# Substitutions in a nanobody against Cyclin-Q

The target is Cyclin-Q from sand flies (Phlebotominae), possibly a single domain of it.

Target sequence: MKDVVIDLHARESNKGSRNGVTDYRKSQAAGLPARFLFECSIKLNQKPLTSAMAAIIFHRFYKEVETNKTIYDEFLIAASALYLAGKLKDDPVKIRDVINVTHNTLNRGTAPLELDDEYWTLRDAIVQAELLITRMLKFDLSTVHPHKYMLHYMKSLQGWLGMAMWNSTPIAKTAAAFLQDFHHSPDILNYKPSHIAICCLSLAMQTYGIQVPLTNESNETTYWYNAFVSDLPKVQHWELCDKILKIYETTRGDTKFYNN

Starting nanobody: QVQLVESGGGLVQSGDSLRLSCTASGRTFRKYKVGWYRQAPGKRRELVADILASIFIRYADSVKGRFTISRDNTKDTVYLQMNSLKPEDTAVYYCNALRILDGEEYWGKGTQVTVSS

Structure prediction before any mutation:
Amino acid sequence: MKDVVIDLHARESNKGSRNGVTDYRKSQAAGLPARFLFECSIKLNQKPLTSAMAAIIFHRFYKEVETNKTIYDEFLIAASALYLAGKLKDDPVKIRDVINVTHNTLNRGTAPLELDDEYWTLRDAIVQAELLITRMLKFDLSTVHPHKYMLHYMKSLQGWLGMAMWNSTPIAKTAAAFLQDFHHSPDILNYKPSHIAICCLSLAMQTYGIQVPLTNESNETTYWYNAFVSDLPKVQHWELCDKILKIYETTRGDTKFYNN
Amino acid sequence: QVQLVESGGGLVQSGDSLRLSCTASGRTFRKYKVGWYRQAPGKRRELVADILASIFIRYADSVKGRFTISRDNTKDTVYLQMNSLKPEDTAVYYCNALRILDGEEYWGKGTQVTVSS
């Protein structure tokens, strides 16, 4: 589990490109559009839940258009997903800000966009893509997020571990980082939000060598999370934890989530 | 009703440059994704490059760094500047215009590009 903490730091060092920033037009790295989505979300000052929603919209869109996914520019879809998510989560951003952040992020170091033909063309593209996303998702934009489950489970863990242990380790911060990082992968669509929350917390506790006290007889077949769910066997818990950890290994291979 | 006219193809030697143009008649390009596709004999048609607005630009891996796509909305024209041409670039090059929202799509008749060794 220490290797996971090391992988988080390796992920930070892999953010770098020329001048410590990603050139999205030239890079061949895996997960590039999701990375662009989260960079733009930070620049737009959107809340974490809004960014998570945008990522879910993005992944659902590409799952829906599977056979035609090369038609749609991934950065355009990412920018439009951010705009749509803002409206859905009562964290709205102005279309002008989305246009400017998108342009600046894809064209680093260039002059700001003027209100000319190029600006209005970008605006039209983002609005068209937003409407396309909504139509392709068949107007079903509701989502159950892992965040509420993770907060609920952390409250119980805090009680079980005690405030001294809880305050001495960054379990909450580490679990939140695993959760945010897992939103970079389309695999997040394949798991229950409650299970994702459990696995993020399991990985965080394992990173710091923390175990939840259980009775002797229940410890062999009963795990800390069985207090919350009955449908997560050890094998499936391990498989999801492995999926989350795999996202830190994507920079080793030539894996591209949506290209090719 | 809308027609796309390609021009600028021809026969050149390896290492040469060509510039293809695609001009629309009867409507503006501004709201369309415009792309260049190519088809070599016995092969499937493949995307070479496309452009939406000024910043959503994509290139096939085989042409990155050699080809540049651009557009001039005042002339309803999209250009493909092809540098450092290779025999493998020999194909019929087609212009495509696609409106993303509803899939309204137009194809040109194509222009031949031949690169000799």

The site is mostly helical, with adjoining loops. It includes acidic Asp73 and Glu74, nonpolar Phe75, Leu76 and Leu122, and a helix running through Gln128 and Leu132. Both chains are numbered sequentially, without an antibody numbering scheme.

All structures and binding effects here are computed, not measured. Each variant is compared with the parent sequence, the best design so far, and substitutions are always in the binder.

## 1. Tyr32→Leu

Does Tyr32→Leu in CDR1 strengthen the binder's hold? Yes, predicted binding improves greatly, and this becomes the parent sequence. Neither residue touches the target consistently, so direct contacts do not explain the gain. The effect may be indirect: the binder's Leu98 now meets the target's Tyr72.

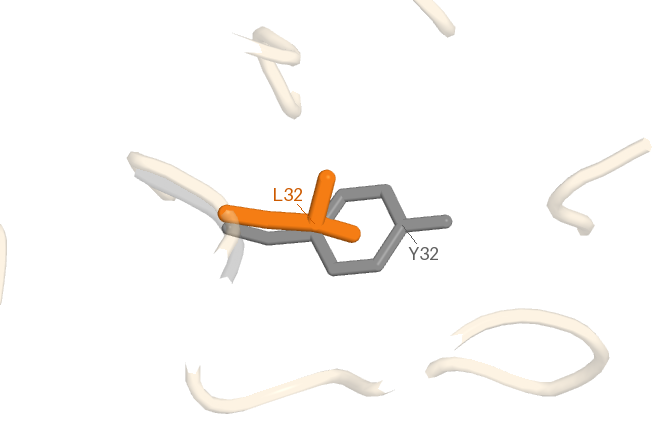
Tyr32→Leu, old side chain gray and new orange, with no target residue (blue in other close-ups) near enough to draw. Each close-up shows one of several predicted models, with close polar atoms joined by dashes; some don't hold up in repeat predictions, and the text doesn't count them.

## 2. Ile55→Ser and Phe56→Val

Would Ile55→Ser with Phe56→Val in CDR2 disrupt binding? Yes, severely, in the prediction, and both are discarded. The original pair nestles against target residues including Phe75, Leu76, Thr102 and Leu122, whereas the variant cannot be placed reliably. Smaller side chains probably leave this patch unfilled, though neither can be blamed alone.

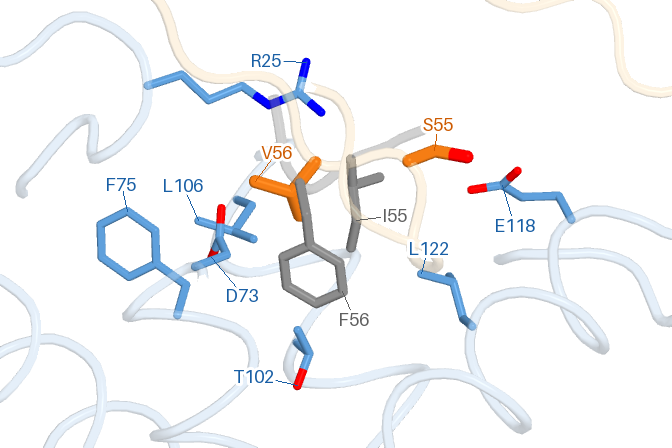
Ile55→Ser and Phe56→Val, overlaid on the parent's pose near target Phe75, Thr102 and Leu122.

## 3. Leu101→Thr and Gly103→Tyr

With Leu101→Thr and Gly103→Tyr in CDR3, should we expect to keep, gain or lose binding? A gain is predicted, and both join the parent sequence. Thr101 gives up Leu101's hold on the target's Gln128 and Leu131. Where glycine only grazed the surface, Tyr103 lies against the target's Tyr72, Gln128 and Leu132 and hydrogen-bonds to Ala129's backbone. This variant alone cannot apportion the credit.

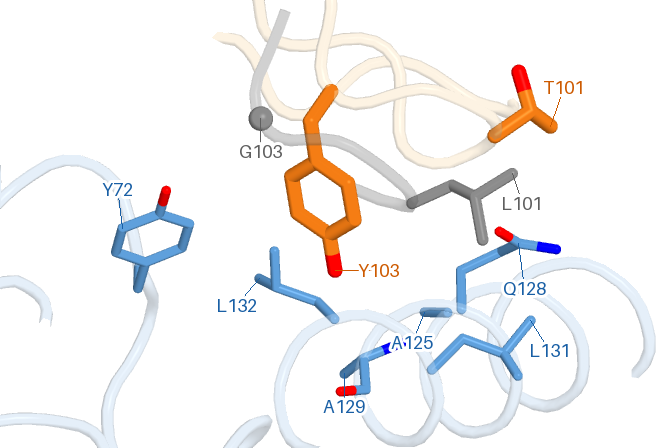
Leu101→Thr and Gly103→Tyr beside target Tyr72, Gln128, Leu131 and Leu132.

## 4. Lys33→Gln

We need a binder at least as good as the parent sequence; does Lys33→Gln in CDR1 clear that bar? Yes, it surpasses it in predicted binding and is carried forward. Both residues hydrogen-bond to the backbone of the target's Ile71, so the contacts leave the gain unexplained. Perhaps a neutral amide is less costly to shield from water than a charged amine.

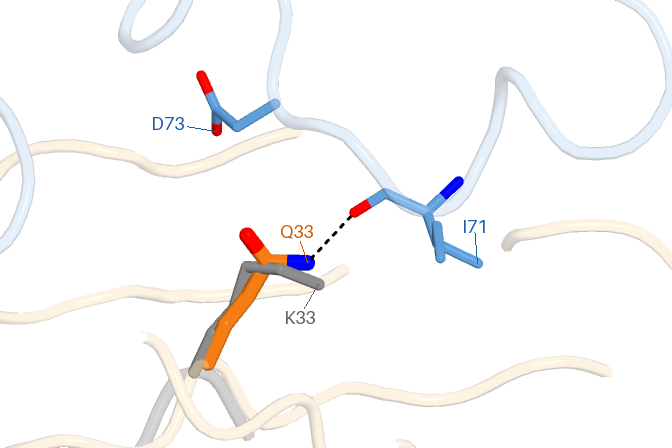
Lys33→Gln beside target Ile71 and Asp73.

## 5. Ile57→Pro and Tyr103→Gly

Do Ile57→Pro and Tyr103→Gly tighten the grip? No, predicted binding is far weaker, and the pair is rejected. Ile57 rests on the target's Arg25 and Tyr103 spans its Tyr72 and Leu132, but the variant finds no dependable placement. Proline may distort CDR2 while glycine strips away CDR3's ring; their effects are confounded here.

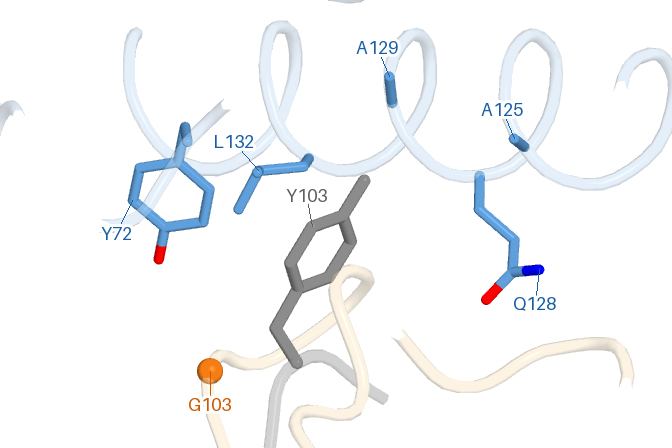
The Tyr103→Gly substitution near target Tyr72, Gln128 and Leu132.

## 6. Ile100→Gly

Would Ile100→Gly in CDR3 disturb binding? Yes, the modelled loss is large, so isoleucine stays. It covers the target's Ala125, whereas glycine merely brushes Gln128. Losing a branched, nonpolar side chain probably both opens a gap and loosens the loop.

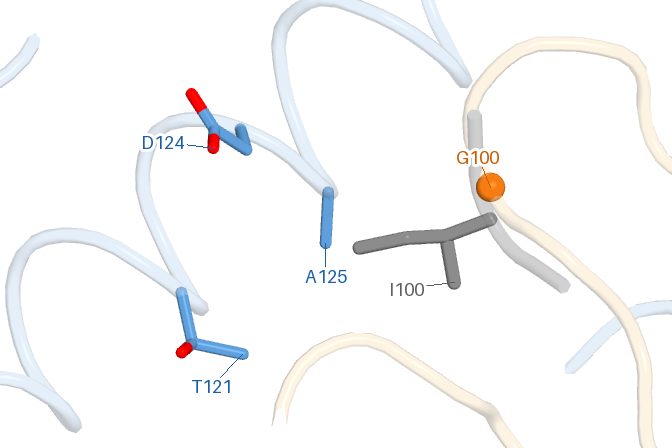
Ile100→Gly near target Thr121, Asp124 and Ala125.

## 7. Arg58→His

Is Arg58→His in CDR2 expected to keep, gain or lose binding? It is expected to lose a great deal and is dropped. Arginine forms salt bridges with the target's Asp73 and Glu74 and hydrogen-bonds to the backbone of Thr70 and Tyr72. Histidine makes no lasting contact, probably because it is shorter and mostly uncharged.

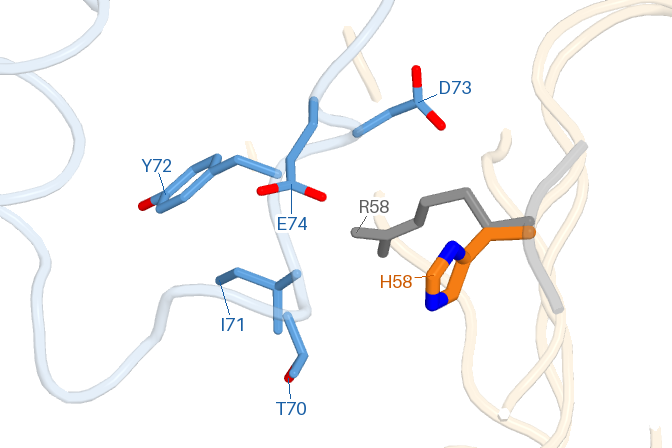
Arg58→His beside target Thr70, Tyr72, Asp73 and Glu74.

## 8. Tyr103→Gly

Does Tyr103→Gly by itself measure up to the parent sequence? No, the prediction falls far short, and tyrosine stays. Glycine only skims the target's Tyr72, losing the contacts with Gln128 and Leu132 and the bond to Ala129. This isolates the tyrosine's importance and suggests that it drove the gain in variant 3.

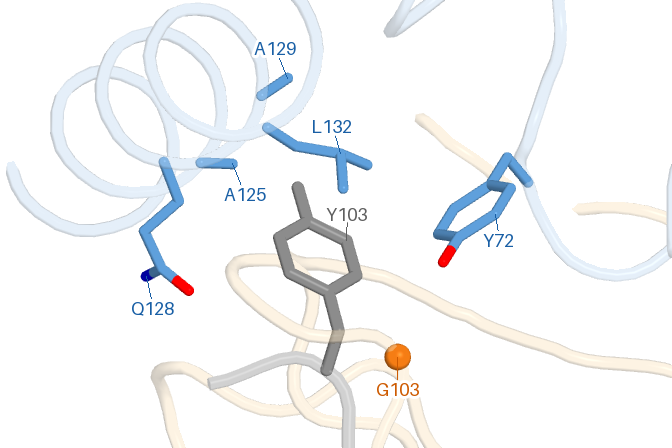
Tyr103→Gly near target Tyr72, Gln128, Ala129 and Leu132.

## 9. Leu98→Gly

Does Leu98→Gly in CDR3 strengthen the interaction? No, computed binding drops sharply, so leucine is retained. Its nonpolar contact with the target's Ile71 disappears, as do the salt bridges from binder Lys31 to target Asp124 and from binder Arg58 to target Asp73. New contacts elsewhere do not compensate, suggesting that leucine also helps seat the loops.

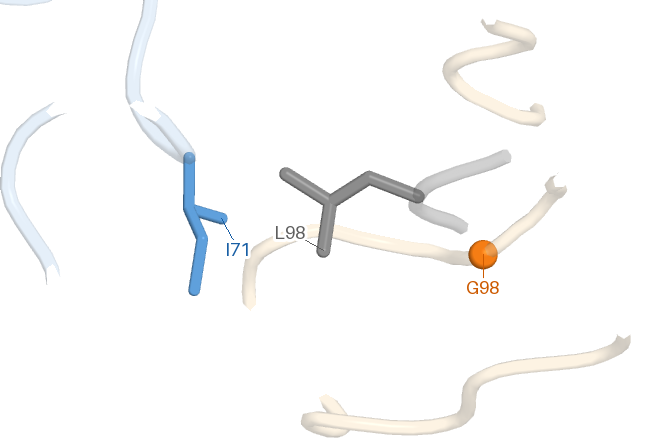
Leu98→Gly beside target Ile71.

## 10. Ile55→Tyr

Would Ile55→Tyr upset binding? Yes, predicted binding weakens, and the substitution is set aside. Tyrosine keeps the target's His103 and Leu122 and reaches Leu113 and Glu118, but loses Thr102 and the backbone hydrogen bond to Arg25. The binder's Phe56 also leaves Thr102, so the ring may be too bulky here.

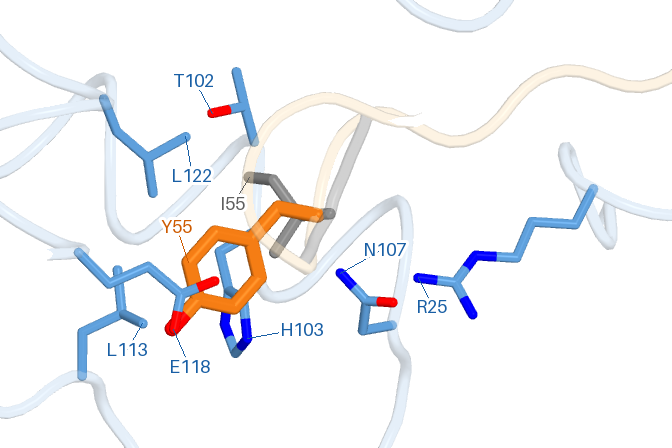
Ile55→Tyr among target Arg25, Thr102, His103, Leu113 and Leu122.

## 11. Ile57→Leu and Tyr103→Arg

What should we expect of Ile57→Leu with Tyr103→Arg: binding kept, gained or lost? A large loss is predicted, and neither is kept. Leu57 has only a glancing contact with the target's Arg25. Arg103 reaches the target's Tyr72, Leu132 and Met136 but misses Gln128 and Ala129, and the binder's Arg58 loses its salt bridges. A charge may suit this largely nonpolar spot poorly, but either substitution could be responsible.

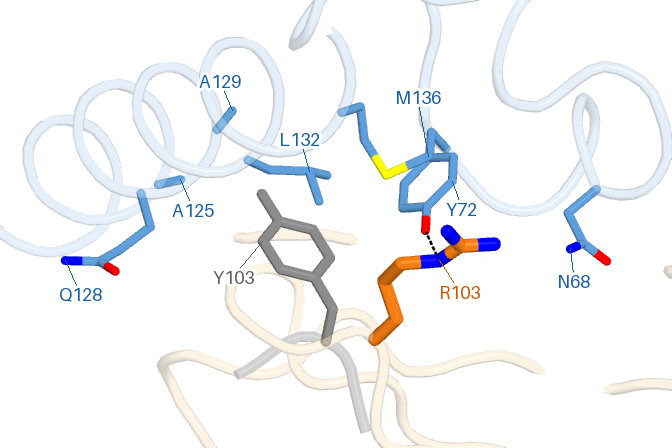
The Tyr103→Arg substitution near target Tyr72, Leu132 and Met136.

## 12. Phe56→Lys

Is Phe56→Lys at least the equal of the parent sequence? No, it is modelled as far weaker and is discarded. The binder shifts, and lysine lies against the target's Arg25 and Phe75, abandoning Asp73, Leu76, Thr102, Leu106 and Leu122. A flexible, charged chain apparently cannot replace a ring in this greasy patch.

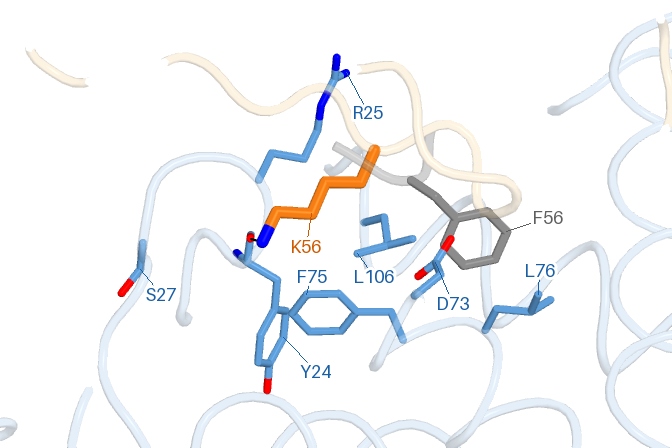
Phe56→Lys near target Arg25, Phe75, Leu76 and Leu106.

## 13. Tyr103→Ile

Does Tyr103→Ile improve the hold on the target? No, predicted binding is much weaker, and the parent sequence stands. Isoleucine scarcely reaches the target's Tyr72 and has no hydroxyl to offer Ala129. Being nonpolar seems insufficient without tyrosine's length and shape.

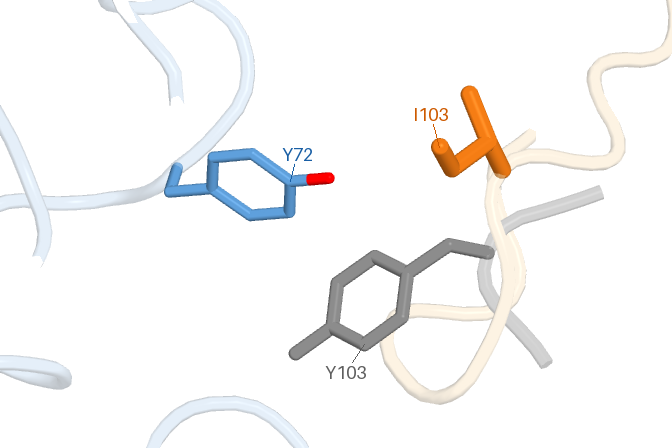
Tyr103→Ile near target Tyr72, with the parent overlaid on the variant's pose.

## 14. Tyr103→Pro

Would Tyr103→Pro disrupt binding? Yes, heavily, by prediction, so it is rejected. None of tyrosine's contacts persists, and the binder's Arg58 loses its salt bridge to target Glu74. Proline's small ring folds back onto its own backbone and probably cannot reach the target.

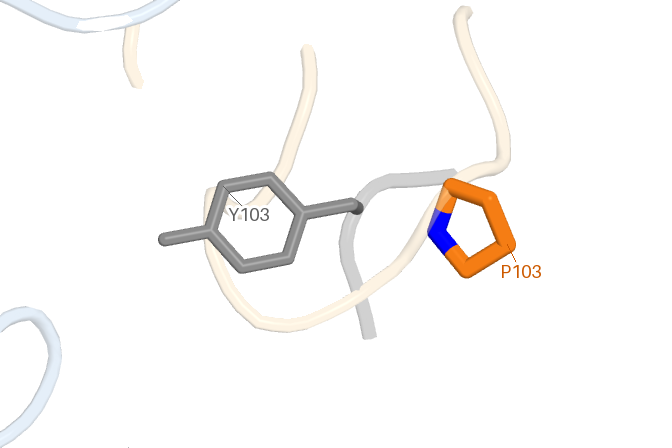
Tyr103→Pro, with the parent overlaid on the variant's pose and no target residue near enough to draw.

## 15. Arg58→Ser

Is Arg58→Ser likely to keep, gain or lose binding? It is predicted to lose binding, though less than with histidine, and arginine stays. Serine hydrogen-bonds to the target's Asp73, which may soften the loss, but supplies neither the salt bridges nor the bonds to the target's backbone.

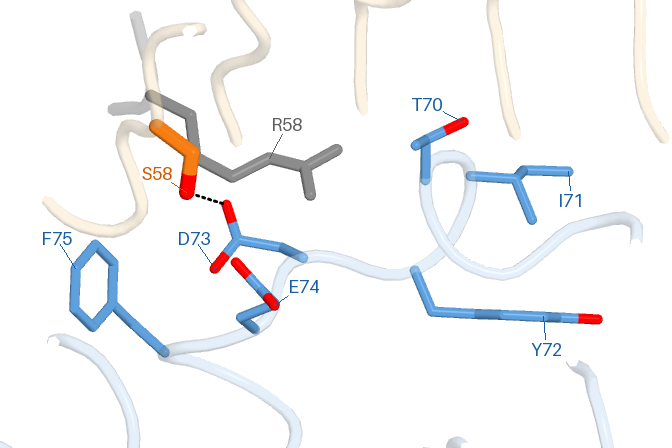
Arg58→Ser beside target Thr70, Tyr72, Asp73 and Glu74.

## 16. Ser54→Val

Does Ser54→Val in CDR2 meet the bar set by the parent sequence? No, computed binding falls short, and serine is kept. Ser54 hydrogen-bonds to the target's Glu118 through side chain and backbone, and to Arg25 through its backbone. Valine simply leans on Glu118. Although the binder's Arg30 and Asn73 pick up that glutamate, the acid seems to prefer the small hydroxyl beside it.

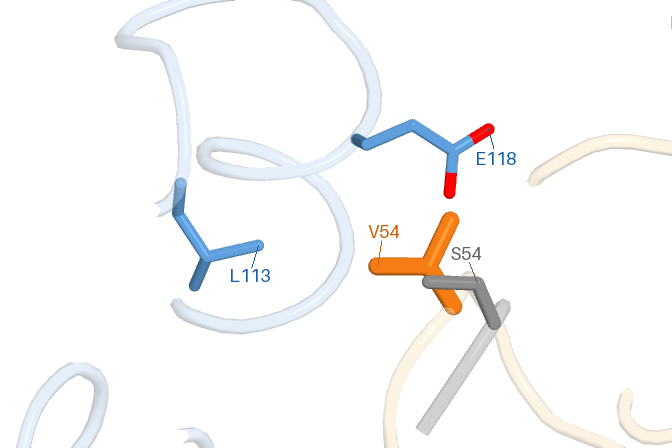
Ser54→Val near target Leu113 and Glu118.

## What this target wants

The best design is variant 4, carrying Tyr32→Leu, Lys33→Gln, Leu101→Thr and Gly103→Tyr. It is predicted to bind far better than the start, with a confidently modelled interface.

Final sequence: QVQLVESGGGLVQSGDSLRLSCTASGRTFRKLQVGWYRQAPGKRRELVADILASIFIRYADSVKGRFTISRDNTKDTVYLQMNSLKPEDTAVYYCNALRITDYEEYWGKGTQVTVSS

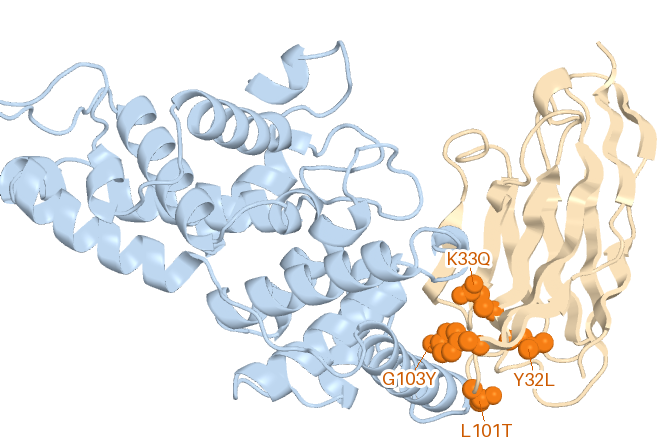
The final complex, target pale blue and binder pale orange, with side chains that differ from the start as orange spheres.

In CDR2, the predictions favor compact, nonpolar Ile55 and aromatic Phe56 over the target's patch around Phe75, Thr102 and Leu122. They favor polar flanks: Ser54 donating hydrogen bonds to target Glu118, and long, positive Arg58 reaching target Asp73 and Glu74.

In CDR3, they favor nonpolar Leu98 and Ile100 against target Ile71 and Ala125, and Tyr103 bridging target Tyr72 and Leu132 while bonding to Ala129's backbone. In CDR1, they prefer Leu32 and neutral Gln33, for reasons the contacts leave open.

They argue against glycine at binder positions 98, 100 or 103, shorter side chains at 58 or 103, a bulky ring at 55, lysine at 56 and valine in place of the hydroxyl-bearing Ser54.